Designing a minibinder against a GyrI-like protein from Leeia

A tryptophan in one of the target's helices was the most distinctive residue of this site. A methionine lay one turn along from it, and nearby strands and loops supplied a mixture of greasy side chains, glycines and charges. The target was a GyrI-like domain-containing protein from Leeia, and the sequence used may represent a single domain of it.

Target sequence: MNYHTLQQPQRIIGMAFRTSNDTADQDIPAYWQQVMGGQKLDGISGRLDDAVYAVYTEFSHPGVDNIGPYTYVIGVAVTDDAPVPDGLQAFTLPAARYAVFDVPSGRPEHVGERWREIWNWNDARKAYRCDFERYRQQADGRCDIAIHVGIH

The starting design was a helical minibinder of 78 residues, for which no reliable placement on the target emerged.

Starting sequence: MLEEIAEELSKDLQKVFDEAKDDDAEYFKQLSELVQEMKKVAKEKGVSALEVINEVFDRFGFRPEEAILMLLMLRANN

This is the structural model for those sequences.
């Protein structure tokens, strides 16, 4: 586990829907297929990198817990002035401190297992404001996957 | 035509999952090669590579999480 401080907010353009941990195991993979299988992120200008971001934000109990509905975003990092295409929305990763958990296999199907380990990590610093996953394909085909948990 | 390509992809995917599950480097290599070959066949047949992937996971019982990596690879390779 490592730490990363995001010194400035990071703008994300993407698609989002409301879900909760009660149904997220089905809702989230289906949303990936909808967004990526539908090419919904093609044509976004102002990209800062080639990564795809999955963001957990707008919690029902911010600062307290992850119970109840929250907003799940699939998007890309962009400049502050990037235009928002029709049908997409802009979101912000807060300037904050994050605990960073790699998914060493680079396999998206292992992200859920990694989250279960993080949930057993009962740390009082968890902020319950914004968590995110960063997916970046390497040249050799491996995917760099890192879970960022927002902390105090 | 879509169904035939998806059926062949599903057979090849099962081989990758069975033969390389314990070797991450080999897994990614074989999966990347498979996605590239499927793109080539889809283009030759005038079929969407994205729809082939969707058909595999909708019809042939693979999980959507398994599709995520293939969709990421498809996007990364133009």

All the structures and binding effects here came from calculation, and none from experiment. Every swap was made in the binder, and each variant was built on and compared with the incumbent, the best design up to that point.

The first variant combined D23K and D24L, and computed binding went down. The swaps removed neighbouring negative charges from a binder loop and the second helix, putting a positive charge and a greasy side chain in their place. Neither version settled convincingly on the target, so there were no trustworthy contacts to explain the drop. The starting design stayed the incumbent.

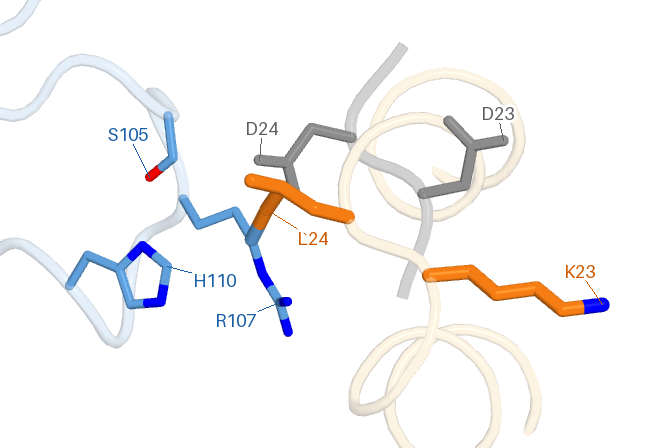
D24L and D23K near the target's Ser105, Arg107 and His110, with old side chains in gray, new ones in orange and target residues in blue. These views use one predicted model apiece and draw its polar contacts as dashes; only those that persist from model to model count as bonds in the text.

K21Q with Y27D also lowered computed binding. The binder gave up a positive charge in the loop and traded an aromatic ring in its second helix for a short carboxylate. Its position remained uncertain, and the loss could not be assigned to either swap. Both were dropped.

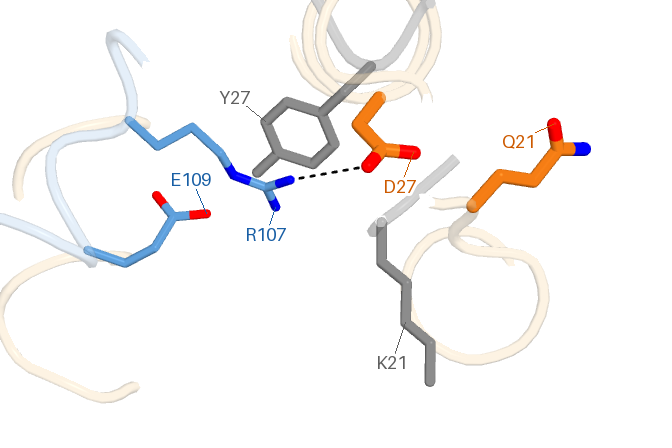
Y27D and K21Q, shown with the target's Arg107 and Glu109.

With L72F, computed binding held about level. Phenylalanine kept this position in the binder's fourth helix hydrophobic while making it larger and flatter, but that did not produce a well-defined complex. The incumbent kept its leucine.

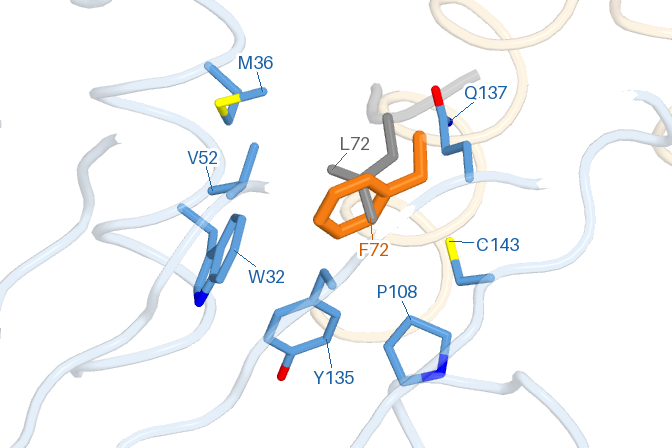
L72F among the target's Trp32, Met36, Val52 and Tyr135.

N54L brought computed binding down. It replaced an amide in the binder's third helix with a side chain of similar size that cannot hydrogen-bond. Without a dependable placement before or after, the structures could not say whether that was the cause, and the swap was discarded.

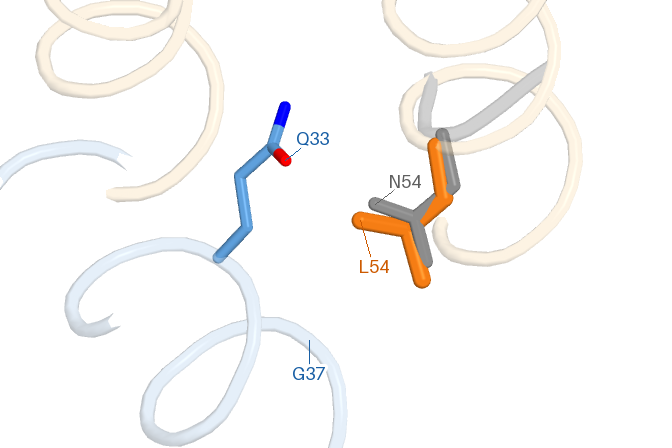
N54L beside the target's Gln33 and Gly37.

Next came F28Y and L72T, and computed binding fell. One added a hydroxyl to a ring in the binder's second helix, and the other put a smaller, more polar, beta-branched residue in the fourth. Threonine is a poorer helix former than leucine, which might have mattered, but the pairing and the unresolved binding mode left the question open. Neither swap was kept.

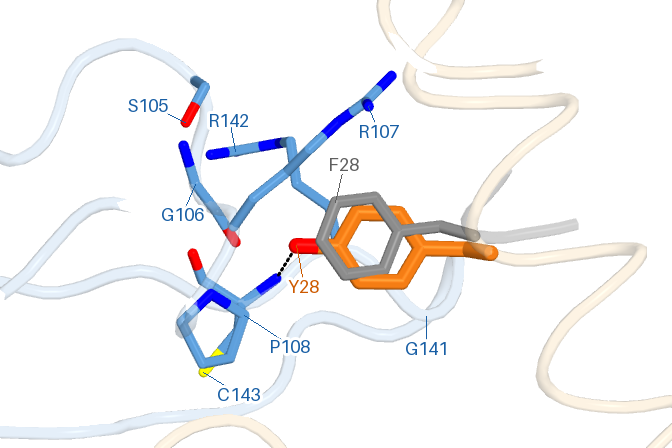
F28Y with the target's Ser105, Gly106, Gly141 and Arg142.

Computed binding declined with D23H and D58S. Each removed an aspartate, one from the binder's loop and one from its third helix. The binder still had no clear seat on the target, so contacts offered no explanation, and the incumbent was unchanged.

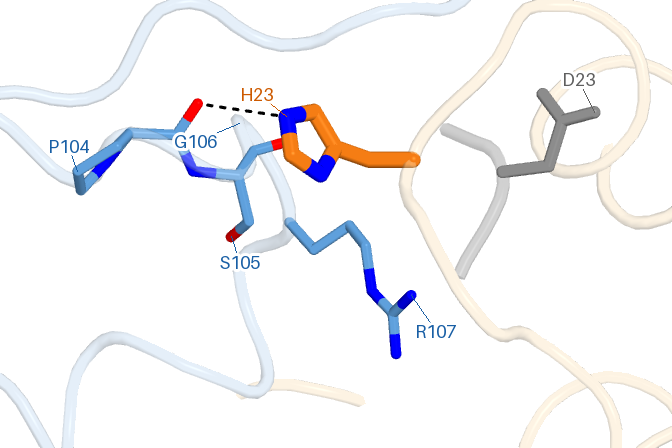
D23H near the target's Pro104, Ser105, Gly106 and Arg107, with the old binder laid onto the new pose.

D23Q together with M73I sent computed binding down as well. The loop aspartate became a neutral amide, and a flexible methionine in the fourth helix became a stiffer, branched isoleucine. The placement was again unreliable, and the pair was set aside. Every variant that replaced the binder's Asp23 had lost ground, but each had carried another swap, so the aspartate's own worth was unknown.

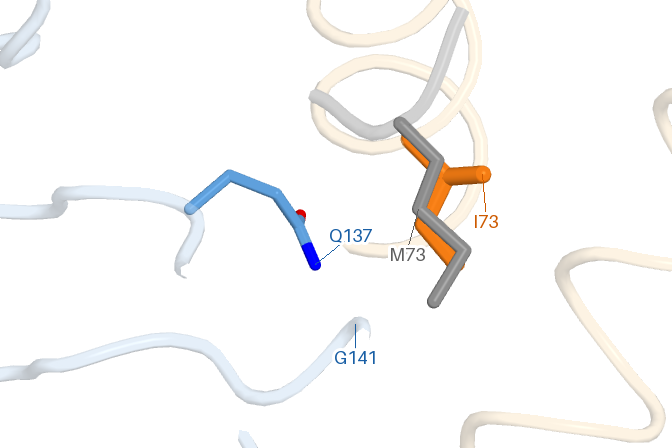
M73I next to the target's Gln137 and Gly141.

The next variant paired F28H with R75Y, and computed binding rose sharply. For the first time the binder took up a well-defined position. Its His28, in the second helix, lay against the target's Gly106 and Gly141 and hydrogen-bonded to the backbone of those glycines and of Ser105. Glycines leave the main chain accessible, and an imidazole can engage it through ring nitrogens that phenylalanine lacks.

In the binder's fourth helix, Tyr75 nestled against the target's Met36, Leu41 and Val52, with hydrogen bonds to the Leu41 backbone and to Arg47. A ring with a polar tip suited a greasy patch with a polar rim, whereas the old arginine would presumably have brought like charge close to Arg47. Both swaps made chemical sense, but neither was tested alone, so the credit belonged to the pair. This variant became the incumbent.

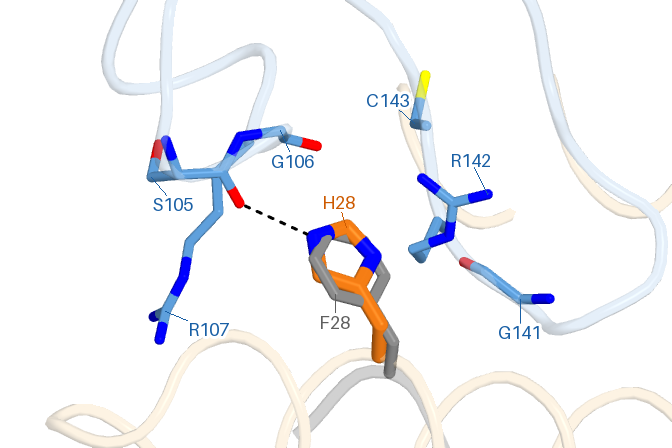
F28H with the target's Ser105, Gly106, Gly141 and Arg142.

L72M caused a steep fall in computed binding. The binder's Leu72 had been resting against the target's Trp32, Val52 and Tyr135, and with methionine there the whole complex lost its defined arrangement. Methionine is hydrophobic too, but unbranched and more mobile, so the likely lesson was that shape mattered in this pocket. The earlier indifference to phenylalanine did not contradict that, since it was seen in a binder with no settled fit to lose. Leucine stayed.

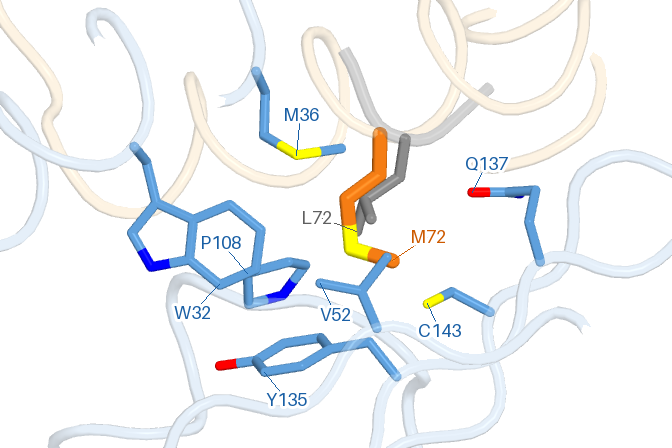
L72M among the target's Trp32, Val52, Tyr135 and neighbouring residues.

With L71Y, computed binding went up by a large margin. The binder's Leu71, also in the fourth helix, had touched the target's Gln33 and Met36, and tyrosine kept both while reaching on to Gly37. A glycine leaves an open patch on a helix, which a flat ring can cover well. Elsewhere, the binder's Asn54 gained a hydrogen bond to the Gly37 backbone, its Asp58 gained one to Gln33, and its Tyr75 leaned onto Arg47, although its Glu66 slipped off the target's Glu109. The ring seemed to have helped seat the third helix as well as its own. The swap was carried forward.

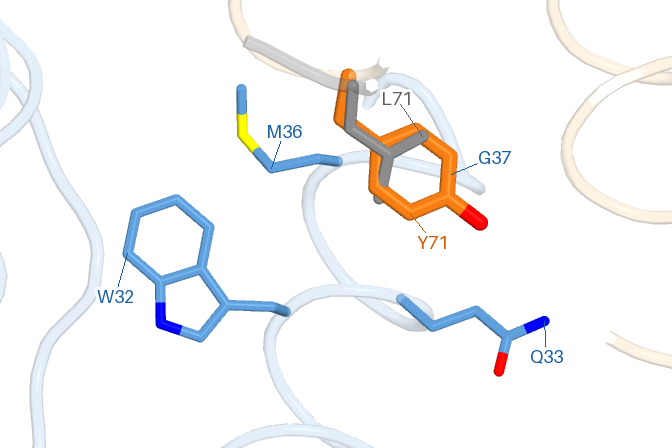
L71Y against the target's Trp32, Gln33, Met36 and Gly37.

K21E and Y71S together drove computed binding far down. In the binder's loop, Glu21 kept the backbone hydrogen bond that Lys21 had made to the target's Arg107. Ser71, however, reached only Met36, giving up Gln33 and Gly37. The hydrogen bonds from the binder's Asn54 and Asp58 disappeared, as did the one from His28 to the target's Gly141. The contacts pointed to the missing ring, and suggested that a hydroxyl alone was no substitute, though the charge reversal could have contributed. The incumbent stood.

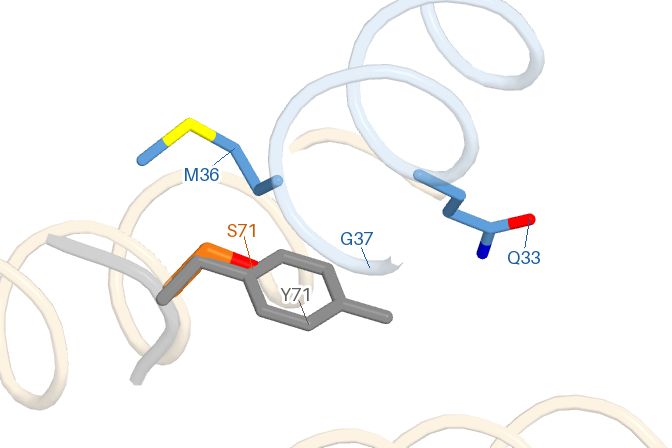
Y71S with the target's Gln33, Met36 and Gly37.

N78Y, at the binder's C-terminus, reduced computed binding. Asn78 had hydrogen-bonded to the target's Asp42, while the tyrosine found no lasting partner. A polar contact had apparently been traded for a large ring with nothing to lie on, and the asparagine was retained.

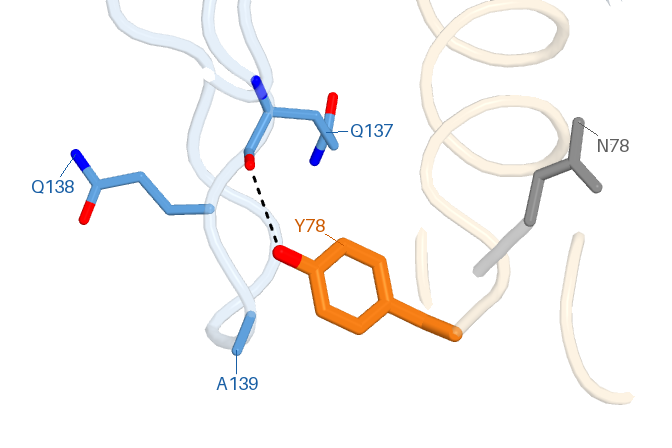
N78Y near the target's Gln137, Gln138 and Ala139, with the old binder laid onto the new pose.

Computed binding went up with L50Y. In the binder's third helix, Leu50 had sat against the target's Gly37 and Gln39. Tyrosine kept Gln39 and exchanged Gly37 for Met36, while the binder's Asn54 closed onto Gly37. Aromatic rings pair well with methionine, and this one probably extended the cover already given to Met36 by the binder's Tyr71 and Tyr75. The hydrogen bond from Asn78 to the target's Asp42 was lost despite the gain, so that bond was evidently dispensable and may not have been the whole explanation for N78Y. This variant took over as the incumbent.

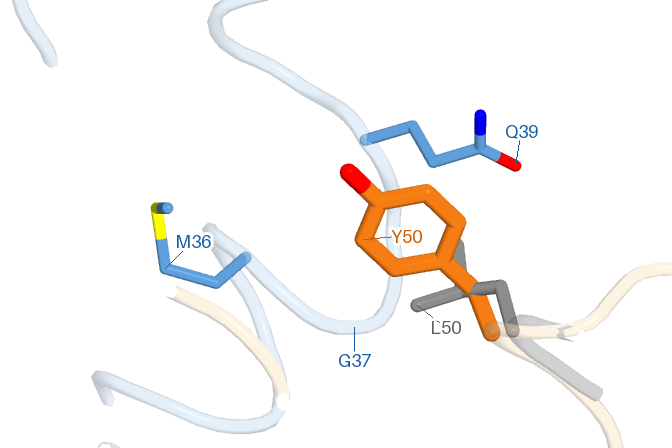
L50Y beside the target's Met36, Gly37 and Gln39.

E26K with Y50F left computed binding essentially where it was. Position 26, in the binder's second helix, made no persistent contact with the target under either charge. Phe50 met the target's Met36 and Gln39 just as tyrosine had. Unless the swaps offset each other, the ring was the useful part at position 50 and the hydroxyl was optional. The incumbent was not displaced.

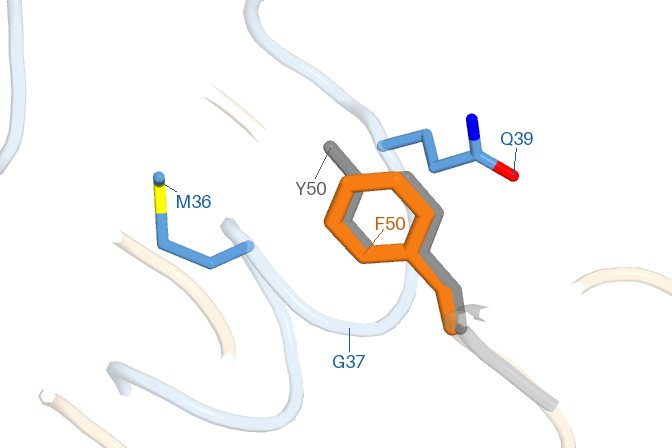
Y50F with the target's Met36, Gly37 and Gln39.

E65Y took computed binding down. The binder's Glu65, in the fourth helix, had lain against the target's Pro29 and Glu109. Tyrosine kept those and added Pro108, and the binder's Phe57 picked up the target's Gln33, but His28 lost its hydrogen bond to the Gly141 backbone. The bulkier residue may have nudged the binder so that extra surface contact came at the cost of a well-aligned polar one. The swap was not kept.

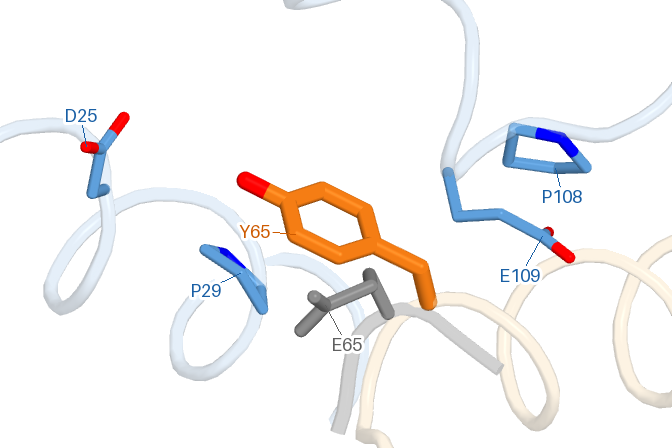
E65Y near the target's Asp25, Pro29, Pro108 and Glu109.

Computed binding dropped with M73A. The binder's Met73 had reached from the fourth helix to the target's Gln137, which alanine only grazed. The binder's His28 also came away from the target's Gly141, losing both packing and hydrogen bonding there, and its Tyr27 lost a hydrogen bond to Glu109. The long side chain plausibly braced this side of the interface, so that shortening it loosened the second helix too. Methionine remained.

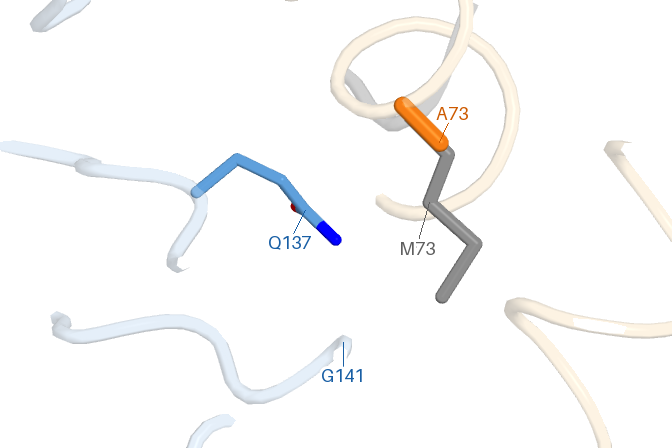
M73A with the target's Gln137 and Gly141.

The best design overall carried F28H, L50Y, L71Y and R75Y. Its computed binding was far above that of the start, and its modelled interface was well defined.

Final sequence: MLEEIAEELSKDLQKVFDEAKDDDAEYHKQLSELVQEMKKVAKEKGVSAYEVINEVFDRFGFRPEEAILMYLMLYANN

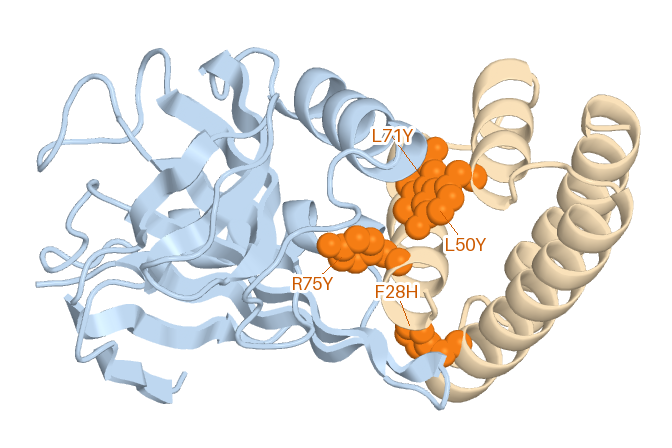
The whole final complex, with the target in pale blue, the binder in pale orange and the side chains that differ from the start as orange spheres.

The predictions favored a binder whose fourth helix covered the hydrophobic centre of the site. Leu72 met the target's Trp32, Val52 and Tyr135, flanked by the binder's Ile68 on Trp32 and Pro108 and its Leu69 on Pro108 and Cys143. Around the target's Met36 they favored aromatic rings: tyrosine at binder position 71 to reach Gly37, tyrosine at 75 to combine packing with hydrogen bonds to Leu41 and Arg47, and tyrosine or apparently phenylalanine at 50. The binder's Asn54 added a hydrogen bond to the Gly37 backbone.

On the other side, the models favored histidine at binder position 28, facing the backbone of the target's Ser105, Gly106 and Gly141, and a long side chain such as methionine at 73 against Gln137. The binder's Asp24 formed a salt bridge with the target's Arg107, and its Tyr27 lay on that arginine and hydrogen-bonded to Glu109, though neither was tested alone. The predictions argued against methionine at 72, small residues at 73 and probably 71, and tyrosine at 65 or 78. Added bulk was predicted to help where it covered the target's Met36 and Gly37, and to hurt where it found no partner or disturbed the hydrogen bonding of the binder's His28.